Client: The target is a (2Fe-2S) ferredoxin domain-containing protein from Bacillota: MVIQVCIGSACHLKGSYEVIQTLKGLIITHGLEKKVTLQSSFCLGICGKSVSIKVDDQVLSLKPDEVVDFFEKNVLEVING
The starting antibody Fv, with heavy (HC) and light (LC) chains each numbered sequentially: VH: QVQLVQSGAEVKKPGASVKVSCKASGYTSDENIMHWVRQAPGQGLEWMGRILVSLNITKYAPRLQDRVTMTRDTSTSTVYMELSSLRSEDTAVYYCASRADRRQYWGQGTTVTVSS VL: DVVMTQSPLSLPVTLGQPASISCKSSQSLVNLNGRTLLNWFQQRPGQSPRRLIYQASNRSPGVPDRFSGSGSGTDFTLKISRVEAEDVGVYYCLQTLYTPYLFGQGTRLEIK

Predicted starting complex, target first:
């Protein structure tokens, strides 16, 4: 699984650093370093209300306070069944 | 292998608080989320919230958010659910539940009775 | 909040006959990976709930193959191909895509 987080100027102002740090912590804490690749990108093709992220081929917007719920539903559910 | 054992039944008066414990054993999963679900007599199931144990991050049902607190003690593999300002409608069986090894596990339930 | 609606609420069944329980959600339960976060639970009299089906159609370990789940997006079905006496209890659907997590009202399965 590849997760890309937008680090462009607009996304930085919306909290991309906090999104990245929270995702890193979750990946490490769940022992998923070999199963989940976290990357940064300057352009994901969507300029939205919050931080743009790409999960494999899907692009969405994510607020920093939504990262834990996102991870449970879209990372843990895929890996844990 | 995984077992969830909850604390015993409690009788409380309105306005009091209750703290129910849930101890996990045989825990070998890469899953570390504990959910709490309650069931009033003769009623359906109500999700109360969950705690992400490793990071101590909680999410509560909005209806209970002002009265529920979930905590952990990692040294004893125990999660706690505390419900404050108890009312008669809080009379229920309270369950903890988690996933481990692609299986879902439930505690035996803890009966909490709130009566005047 | 996502509304979960089960039907029927009461289901009397003759031993050995099939049973079918419907669950509908007010919103799609499909996540980013194409997985459907709809679960089915069984609660036998006096017992804790147990999960029968996860991700709409996958049986949990130890669940007999007479139980099957199907459905897409918002409309889901739990089927029991041949009802046994041990199947008596209340059946709940649960969505786990949106917080708060919400159960259906339950379907009481009884033997005629």
């Amino acid at each position: 699984m590849v997760i890309q987080v937008c680090i462009g100027s607009a996304c930085h102002l919306k909290g991309s650093y906090e999104v990245i740090q929270t995702l890193k912590g979750l990946i490490i804490t769940h022992g998923l370093e070999k199963k989940v690749t976290l990357q940064s990108s300057f352009c994901l093709g969507i300029c939205g209300k919050s931080v743009s992220i790409k999960v494999d081929d899907q692009v969405l917007s994510l607020k920093p306070d939504e990262v834990v719920d996102f991870f449970e539903k879209n990372v843990l559910e895929v890996i844990n069944g | 292998q995984v077992q969830l054992v909850q604390s015993g039944a409690e009788v409380k008066k309105p306005g009091a608080s209750v703290k129910v414990s849930c101890k996990a054993s045989g825990y070998t999963s890469d899953e570390n989320i504990m959910h709490w679900v309650r069931q009033a007599p003769g009623q359906g199931l109500e999700w109360m919230g969950r705690i992400l144990v490793s990071l101590n991050i909680t999410k509560y049902a909005p209806r209970l958010q002002d009265r529920v607190t979930m905590t952990r003690d990692t040294s004893t593999s125990t999660v706690y659910m505390e419900l404050s300002s108890l009312r008669s409608e809080d009379t229920a069986v309270y369950y903890c539940a988690s996933r481990a090894d692609r299986r879902q596990y439930w505690g035996q339930g803890t009966t909490v009775t709130v009566s005047s | 909040d996502v509304v979960m609606t089960q039907s029927p609420l009461s289901l009397p069944v003759t031993l050995g006959q099939p049973a079918s329980i419907s669950c509908k959600s007010s919103q799609s339960l499909v996540n980013l990976n194409g997985r459907t976060l709809l679960n089915w639970f069984q609660q036998r009299p006096g017992q804790s709930p147990r999960r029968l089906i996860y991700q709409a159609s996958n049986r949990s370990p130890g669940v007999p193959d007479r139980f099957s789940g199907s459905g897409s997006g918002t409309d889901f079905t739990l089927k029991i191909s041949r009802v046994e006496a041990e199947d008596v209890g209340v059946y709940y659907c649960l969505q786990t895509l949106y917080t708060p997590y919400l159960f259906g009202q339950g379907t009481r399965l009884e033997i005629k």

Consultant: Every structure and outcome here is a computed prediction, not a measurement.

Client: Briefly: histidine in place of LC Asn31, in CDR-L1, and binding?

Consultant: Predicted to impair it. Asn31 hydrogen-bonds to the backbone of target Lys73. The histidine design cannot be placed reliably, so the cause is unclear.

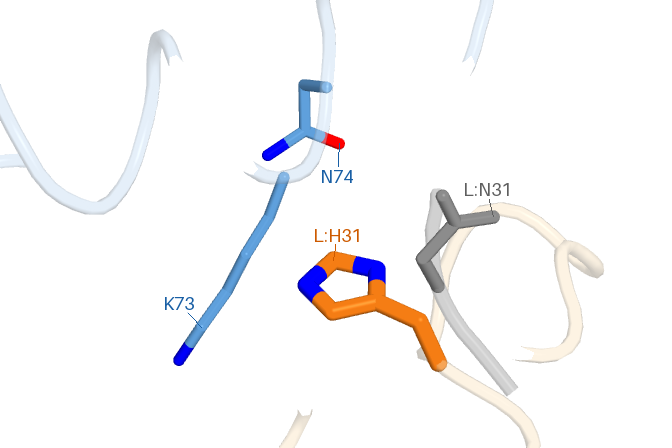
Histidine in place of LC Asn31, with the old side chain gray, the new orange, and target Lys73 and Asn74 blue. In every panel, a dashed line is a polar contact in that particular model; the text goes by what most predictions agree on, which may be fewer bonds.

Client: Could methionine in place of LC Asn33, with tyrosine in place of LC Gln55 in CDR-L2, boost binding?

Consultant: No, they likely reduce it. The original amides hydrogen-bond to the target backbone at Asn74 and Glu77, respectively. Losing them may matter, but the new pose is uncertain.

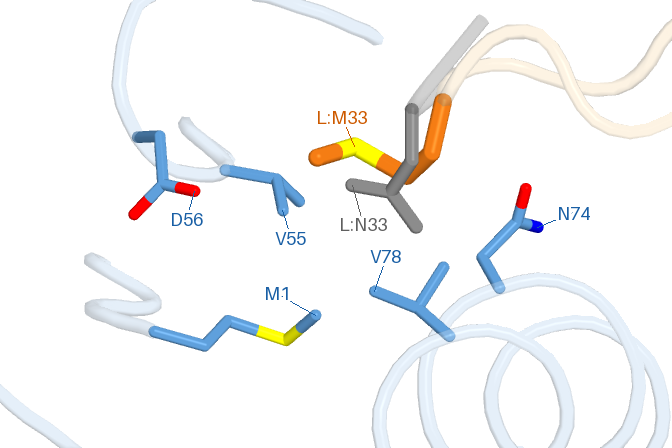
Methionine in place of LC Asn33, with target Val55, Asn74 and Val78.

Client: How would the binder fare with leucine in place of HC Ile33, in CDR-H1, and aspartate in place of framework LC Tyr54?

Consultant: Likely worse than the start. Ile33 rests against target Glu72 and Leu76, and Tyr54 against Gly81. No dependable pose emerges, and neither edit can be singled out.

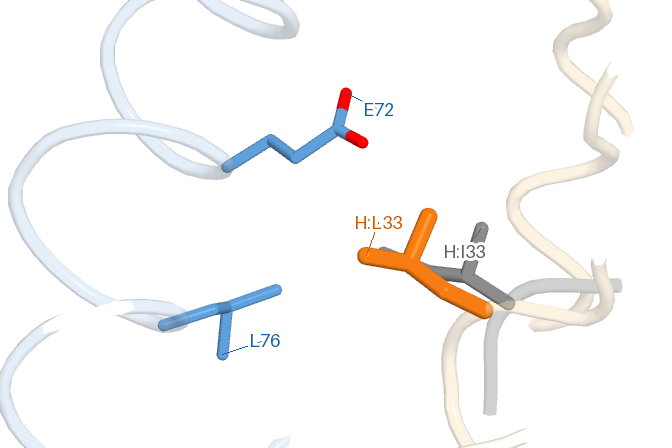
Leucine in place of HC Ile33, with target Glu72 and Leu76.

Client: Should phenylalanine in place of HC Ile33 be avoided?

Consultant: No, it boosts predicted binding, making this the best design so far. The ring keeps target Glu72 and Leu76 and also reaches Val68, probably covering more nonpolar surface. Glu72 trades a salt bridge with HC Arg50 for a hydrogen bond with LC Tyr101.

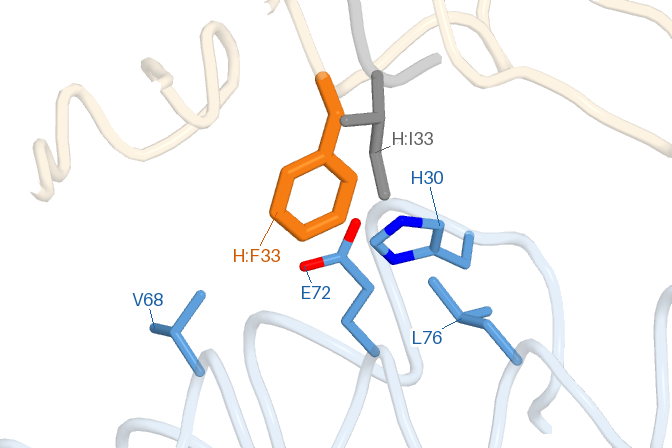
Phenylalanine in place of HC Ile33, with target His30, Val68, Glu72 and Leu76.

Client: Briefly: glutamate in place of HC Arg102, in CDR-H3, with histidine in place of LC Tyr98, in CDR-L3?

Consultant: Expected to impair binding. Arg102 lies against target Asn80 and hydrogen-bonds to its backbone, whereas glutamate only grazes it. Either residue at LC 98 just brushes target Lys73. HC Lys59 also loses its salt bridge to target Asp69.

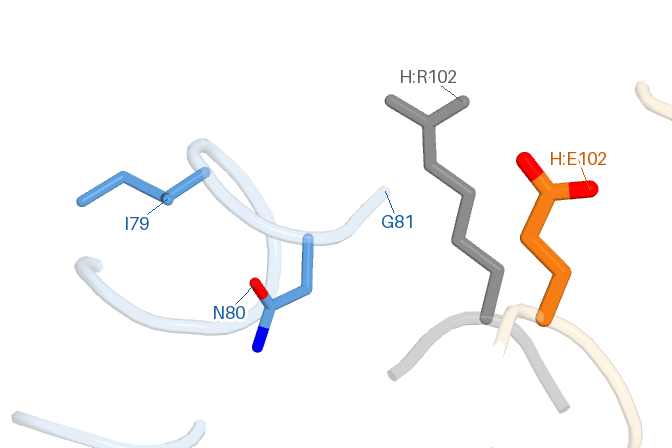
Glutamate in place of HC Arg102, with target Ile79, Asn80 and Gly81.

Client: Could asparagine in place of HC Asp101, in CDR-H3, with aspartate in place of LC Asn31, strengthen binding?

Consultant: No, they likely reduce it sharply, and the pose becomes unreliable. Asp101 has no stable target contact. Aspartate cannot donate a hydrogen bond to target Lys73's backbone as Asn31 can, though neither edit is isolated.

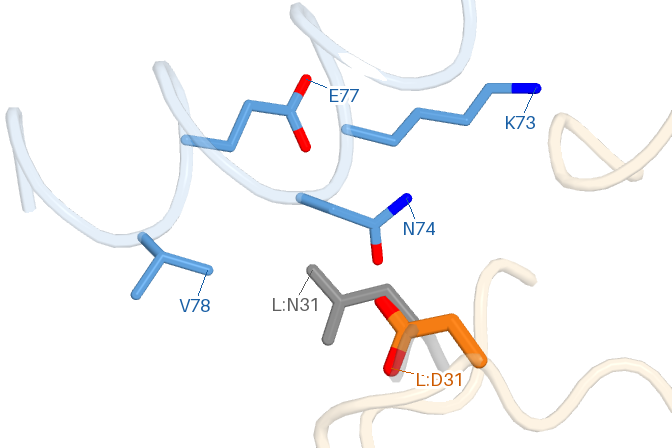
Aspartate in place of LC Asn31, with target Lys73, Asn74 and Glu77.

Client: Were the binder to carry glutamine in place of LC Leu37, in CDR-L1, how would it fare?

Consultant: Likely worse than the best design so far. Leucine lies against target Lys73 and Glu77, probably along their hydrocarbon stems; polar glutamine keeps only Lys73. The loop's hydrogen bonds rearrange, and LC Leu32 loses target Asn74.

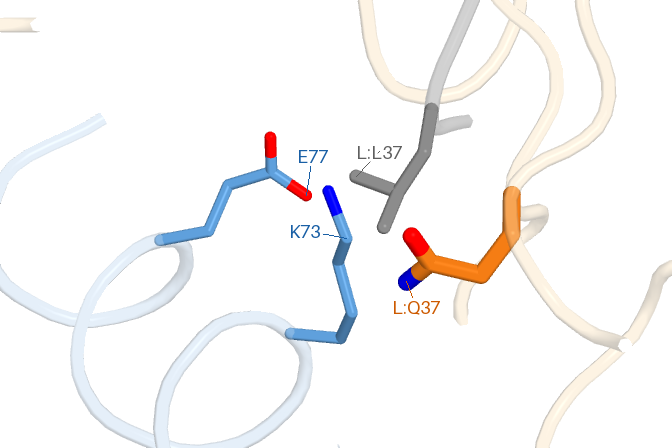
Glutamine in place of LC Leu37, with target Lys73 and Glu77.

Client: Should valine in place of HC Arg102, with leucine in place of LC Gln55, be avoided?

Consultant: Yes, predicted binding drops steeply. Arg102 hydrogen-bonds to target Asn80, and Gln55 to both backbone and side chain of Glu77. Nonpolar side chains cannot make those bonds, a plausible cause, though no trustworthy pose emerges.

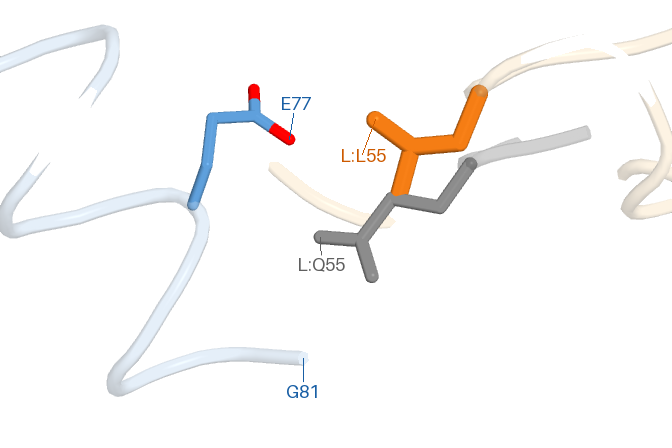
Leucine in place of LC Gln55, with target Glu77 and Gly81.

Client: Briefly: leucine in place of HC Ser29 and histidine in place of HC Phe33, both in CDR-H1?

Consultant: Predicted to impair binding badly, leaving the pose uncertain. Ser29 makes no lasting contact, while Phe33 covers target Val68, Glu72 and Leu76. A smaller, more polar ring may suit that patch poorly, but the leucine could also contribute.

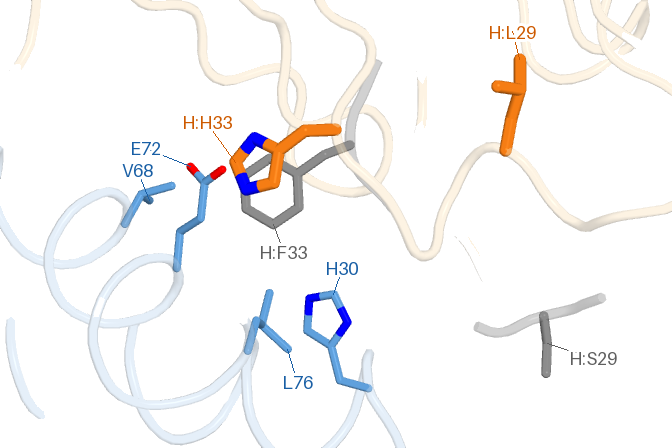
Histidine in place of HC Phe33 and leucine in place of HC Ser29, with target Val68, Glu72 and Leu76.

Client: Could serine in place of HC Glu31, with glutamate in place of HC Leu52 in CDR-H2, boost binding?

Consultant: Yes, they likely do, and both are carried forward. Leu52 touches target Val68; glutamate keeps that, adds Leu26 and hydrogen-bonds to His30, apparently suiting a partly polar site. HC Phe33 now also reaches target His30 and Phe71. Neither residue at HC 31 makes steady contact here, but the credit cannot be divided.

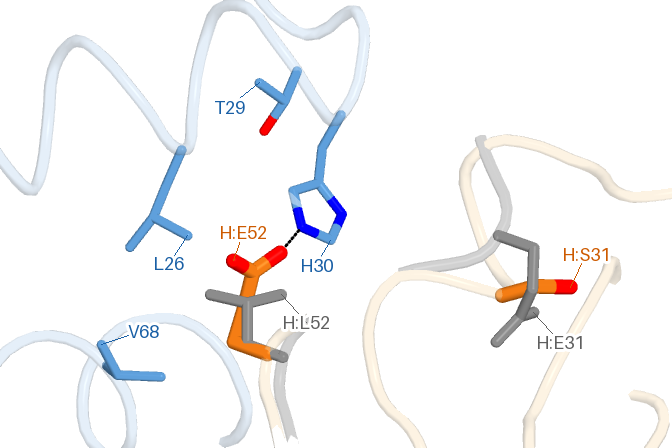
Glutamate in place of HC Leu52 and serine in place of HC Glu31, with target Leu26, His30 and Val68.

Client: How would it fare with arginine in place of HC Leu55, in CDR-H2, and tryptophan in place of LC Leu37?

Consultant: Likely far worse than the best design so far. Leu55 sits against target Gly25 and Leu26, and Leu37 against Lys73 and Glu77. Charge at the first site or bulk at the second may interfere, but the pose is too uncertain to tell.

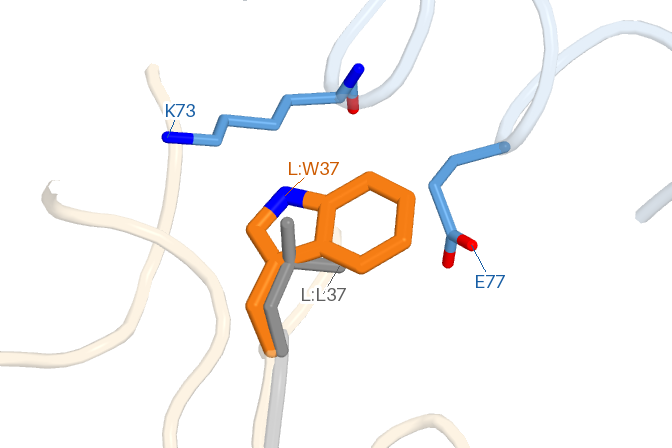
Tryptophan in place of LC Leu37, laid onto the earlier design's pose, with target Lys73 and Glu77.

Client: Should arginines in place of LC Asn31 and LC Leu32 be avoided?

Consultant: Not necessarily; the prediction is neutral, and they are not kept. Asn31's bond to target Lys73 goes, as does Leu32's hold on Val55, Gln58, Leu60 and Asn74; Arg32 only skims Leu60. A new salt bridge from LC Arg51 to target Glu77 may help compensate.

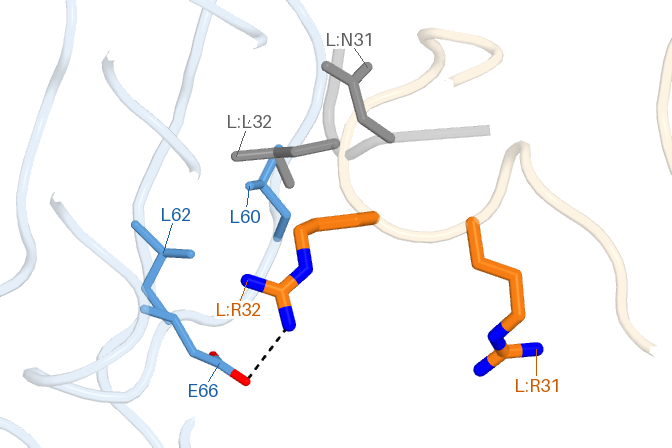
Arginines in place of LC Leu32 and Asn31, with the old binder laid onto the new pose, and target Leu60, Leu62 and Glu66.

Client: Briefly: isoleucine in place of LC Leu32, with alanine in place of LC Tyr101 in CDR-L3?

Consultant: Predicted to improve binding, so both are carried forward. Isoleucine keeps target Val55 and Asn74 and exchanges Gln58 and Leu60 for Phe70, perhaps fitting this nonpolar patch better. Alanine gives up tyrosine's contacts with target Glu72 and Lys73. The contacts don't settle which edit helps.

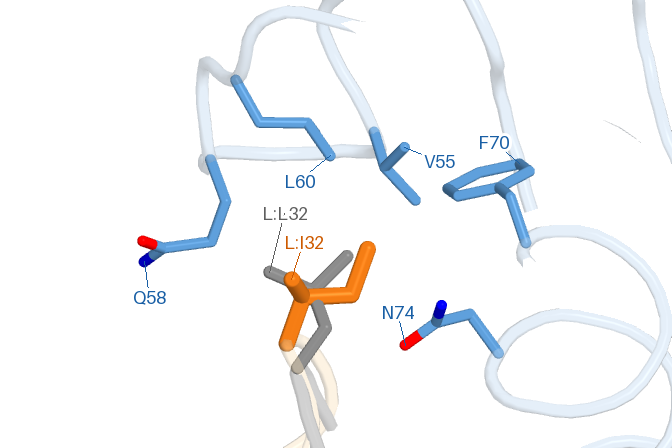
Isoleucine in place of LC Leu32, with target Val55, Leu60, Phe70 and Asn74.

Client: Could valine in place of HC Ile57, in CDR-H2, boost binding?

Consultant: No, binding likely stays level, so isoleucine remains. Both touch target Val68, suggesting the extra carbon adds little.

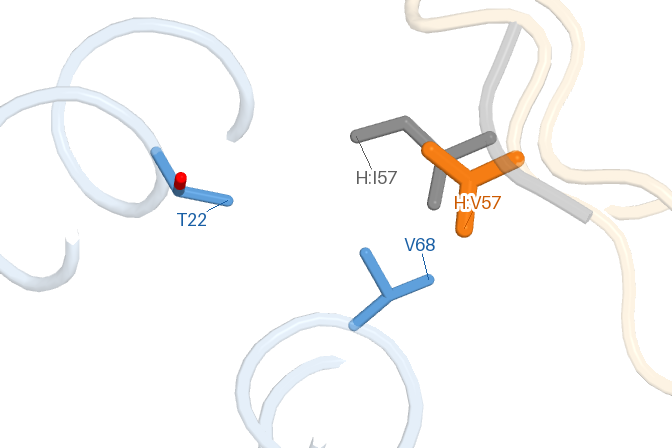
Valine in place of HC Ile57, with target Thr22 and Val68.

Client: Were the binder to carry aspartate in place of HC Phe33, how would it fare?

Consultant: Likely far worse than the best design so far. The ring's contacts with target His30, Val68, Phe71, Glu72 and Leu76 give way to a negative charge beside Glu72. Lost packing and repulsion probably outweigh HC Arg50's regained salt bridge to that glutamate.

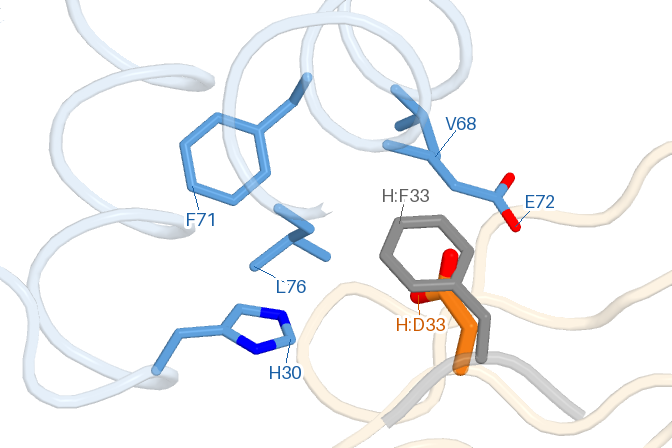
Aspartate in place of HC Phe33, with target His30, Val68, Phe71, Glu72 and Leu76.

Client: Should isoleucine in place of HC Leu55 be avoided?

Consultant: Not necessarily; it is predicted to be neutral, and leucine stays. Isoleucine loses target Gly25 but keeps Leu26, seemingly the contact that matters more.

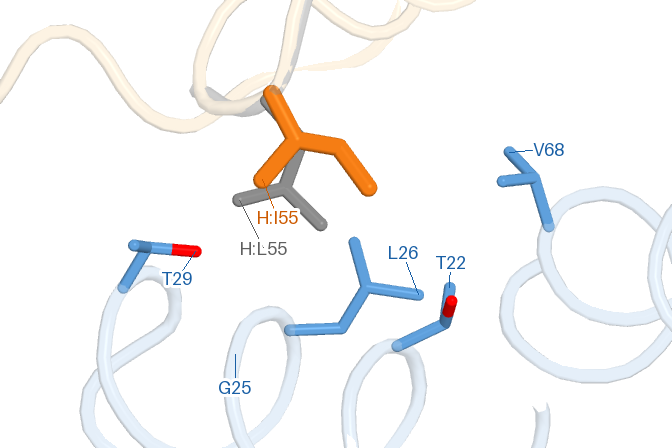
Isoleucine in place of HC Leu55, with target Gly25 and Leu26.

Client: Briefly: tyrosine in place of LC Leu37, with threonine in place of LC Leu97 in CDR-L3?

Consultant: Expected to impair binding. Threonine preserves the backbone bond to target Lys73. Tyrosine keeps Lys73 and Glu77 and adds a hydrogen bond to Lys73's backbone, but LC Asn31 loses its own, and LC Ile32 loses target Val55 and its bond to Asn74. The larger ring may crowd the loop.

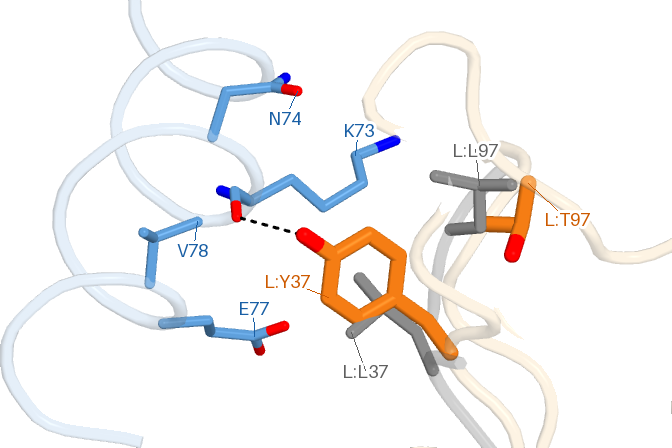
Tyrosine in place of LC Leu37 and threonine in place of LC Leu97, with target Lys73, Asn74 and Glu77.

Client: Could valine in place of HC Ile57, with leucine in place of HC Gln104 in CDR-H3, boost binding?

Consultant: No, binding likely stays level, and neither is kept. Valine still meets target Val68, and neither residue at HC 104 steadily touches the target. New salt bridges to target Asp69 and Glu72 may offset hydrogen bonds lost elsewhere.

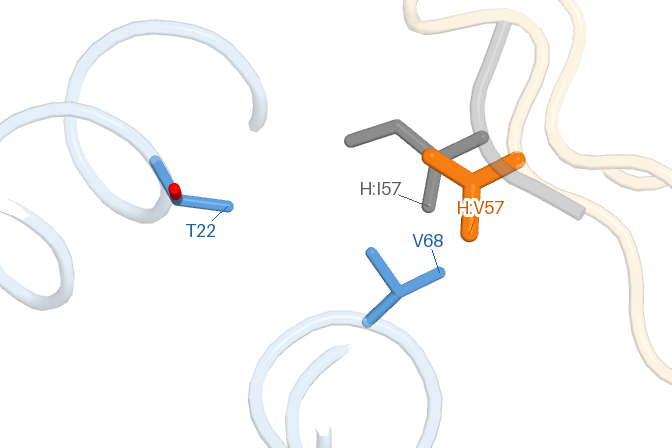
Valine in place of HC Ile57, with target Thr22 and Val68.

Client: Which design is best overall?

Consultant: The one with HC Ser31, Phe33 and Glu52 and LC Ile32 and Ala101, predicted to bind far better than the start: VH: QVQLVQSGAEVKKPGASVKVSCKASGYTSDSNFMHWVRQAPGQGLEWMGRIEVSLNITKYAPRLQDRVTMTRDTSTSTVYMELSSLRSEDTAVYYCASRADRRQYWGQGTTVTVSS VL: DVVMTQSPLSLPVTLGQPASISCKSSQSLVNINGRTLLNWFQQRPGQSPRRLIYQASNRSPGVPDRFSGSGSGTDFTLKISRVEAEDVGVYYCLQTLYTPALFGQGTRLEIK

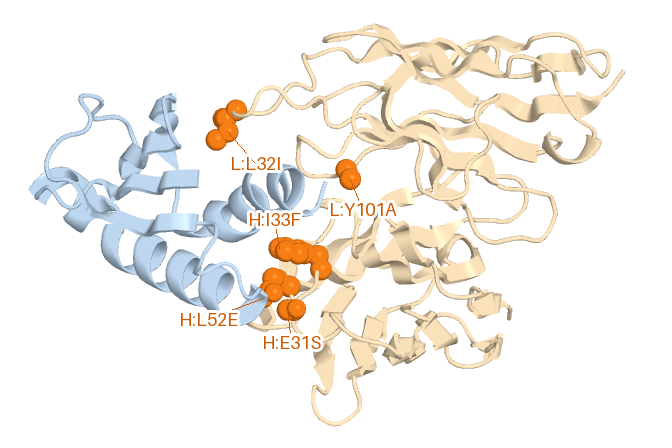
The final complex, target pale blue and binder pale orange, with changed side chains as orange spheres.

Client: What does this target want from a binder?

Consultant: The predictions favor a nonpolar aromatic ring at HC 33, over the helical surface around target Val68, Phe71 and Leu76. Beside it, they favor glutamate at HC 52, bonding to target His30, and aliphatic side chains at HC 55 and 57 against Leu26 and Val68. On the light chain, they favor isoleucine at 32 against target Val55 and Phe70, leucine at 37 across Lys73 and Glu77, and hydrogen-bonding amides at 31 and 55. HC Arg50 and Arg99 supply salt bridges to target Asp69 and Glu77.

They disfavor aspartate at HC 33, glutamine at LC 37 and histidine at LC 31. Large rings at LC 37 and replacements for LC Gln55 or HC Arg102 also look unfavorable, though these appear only in paired edits.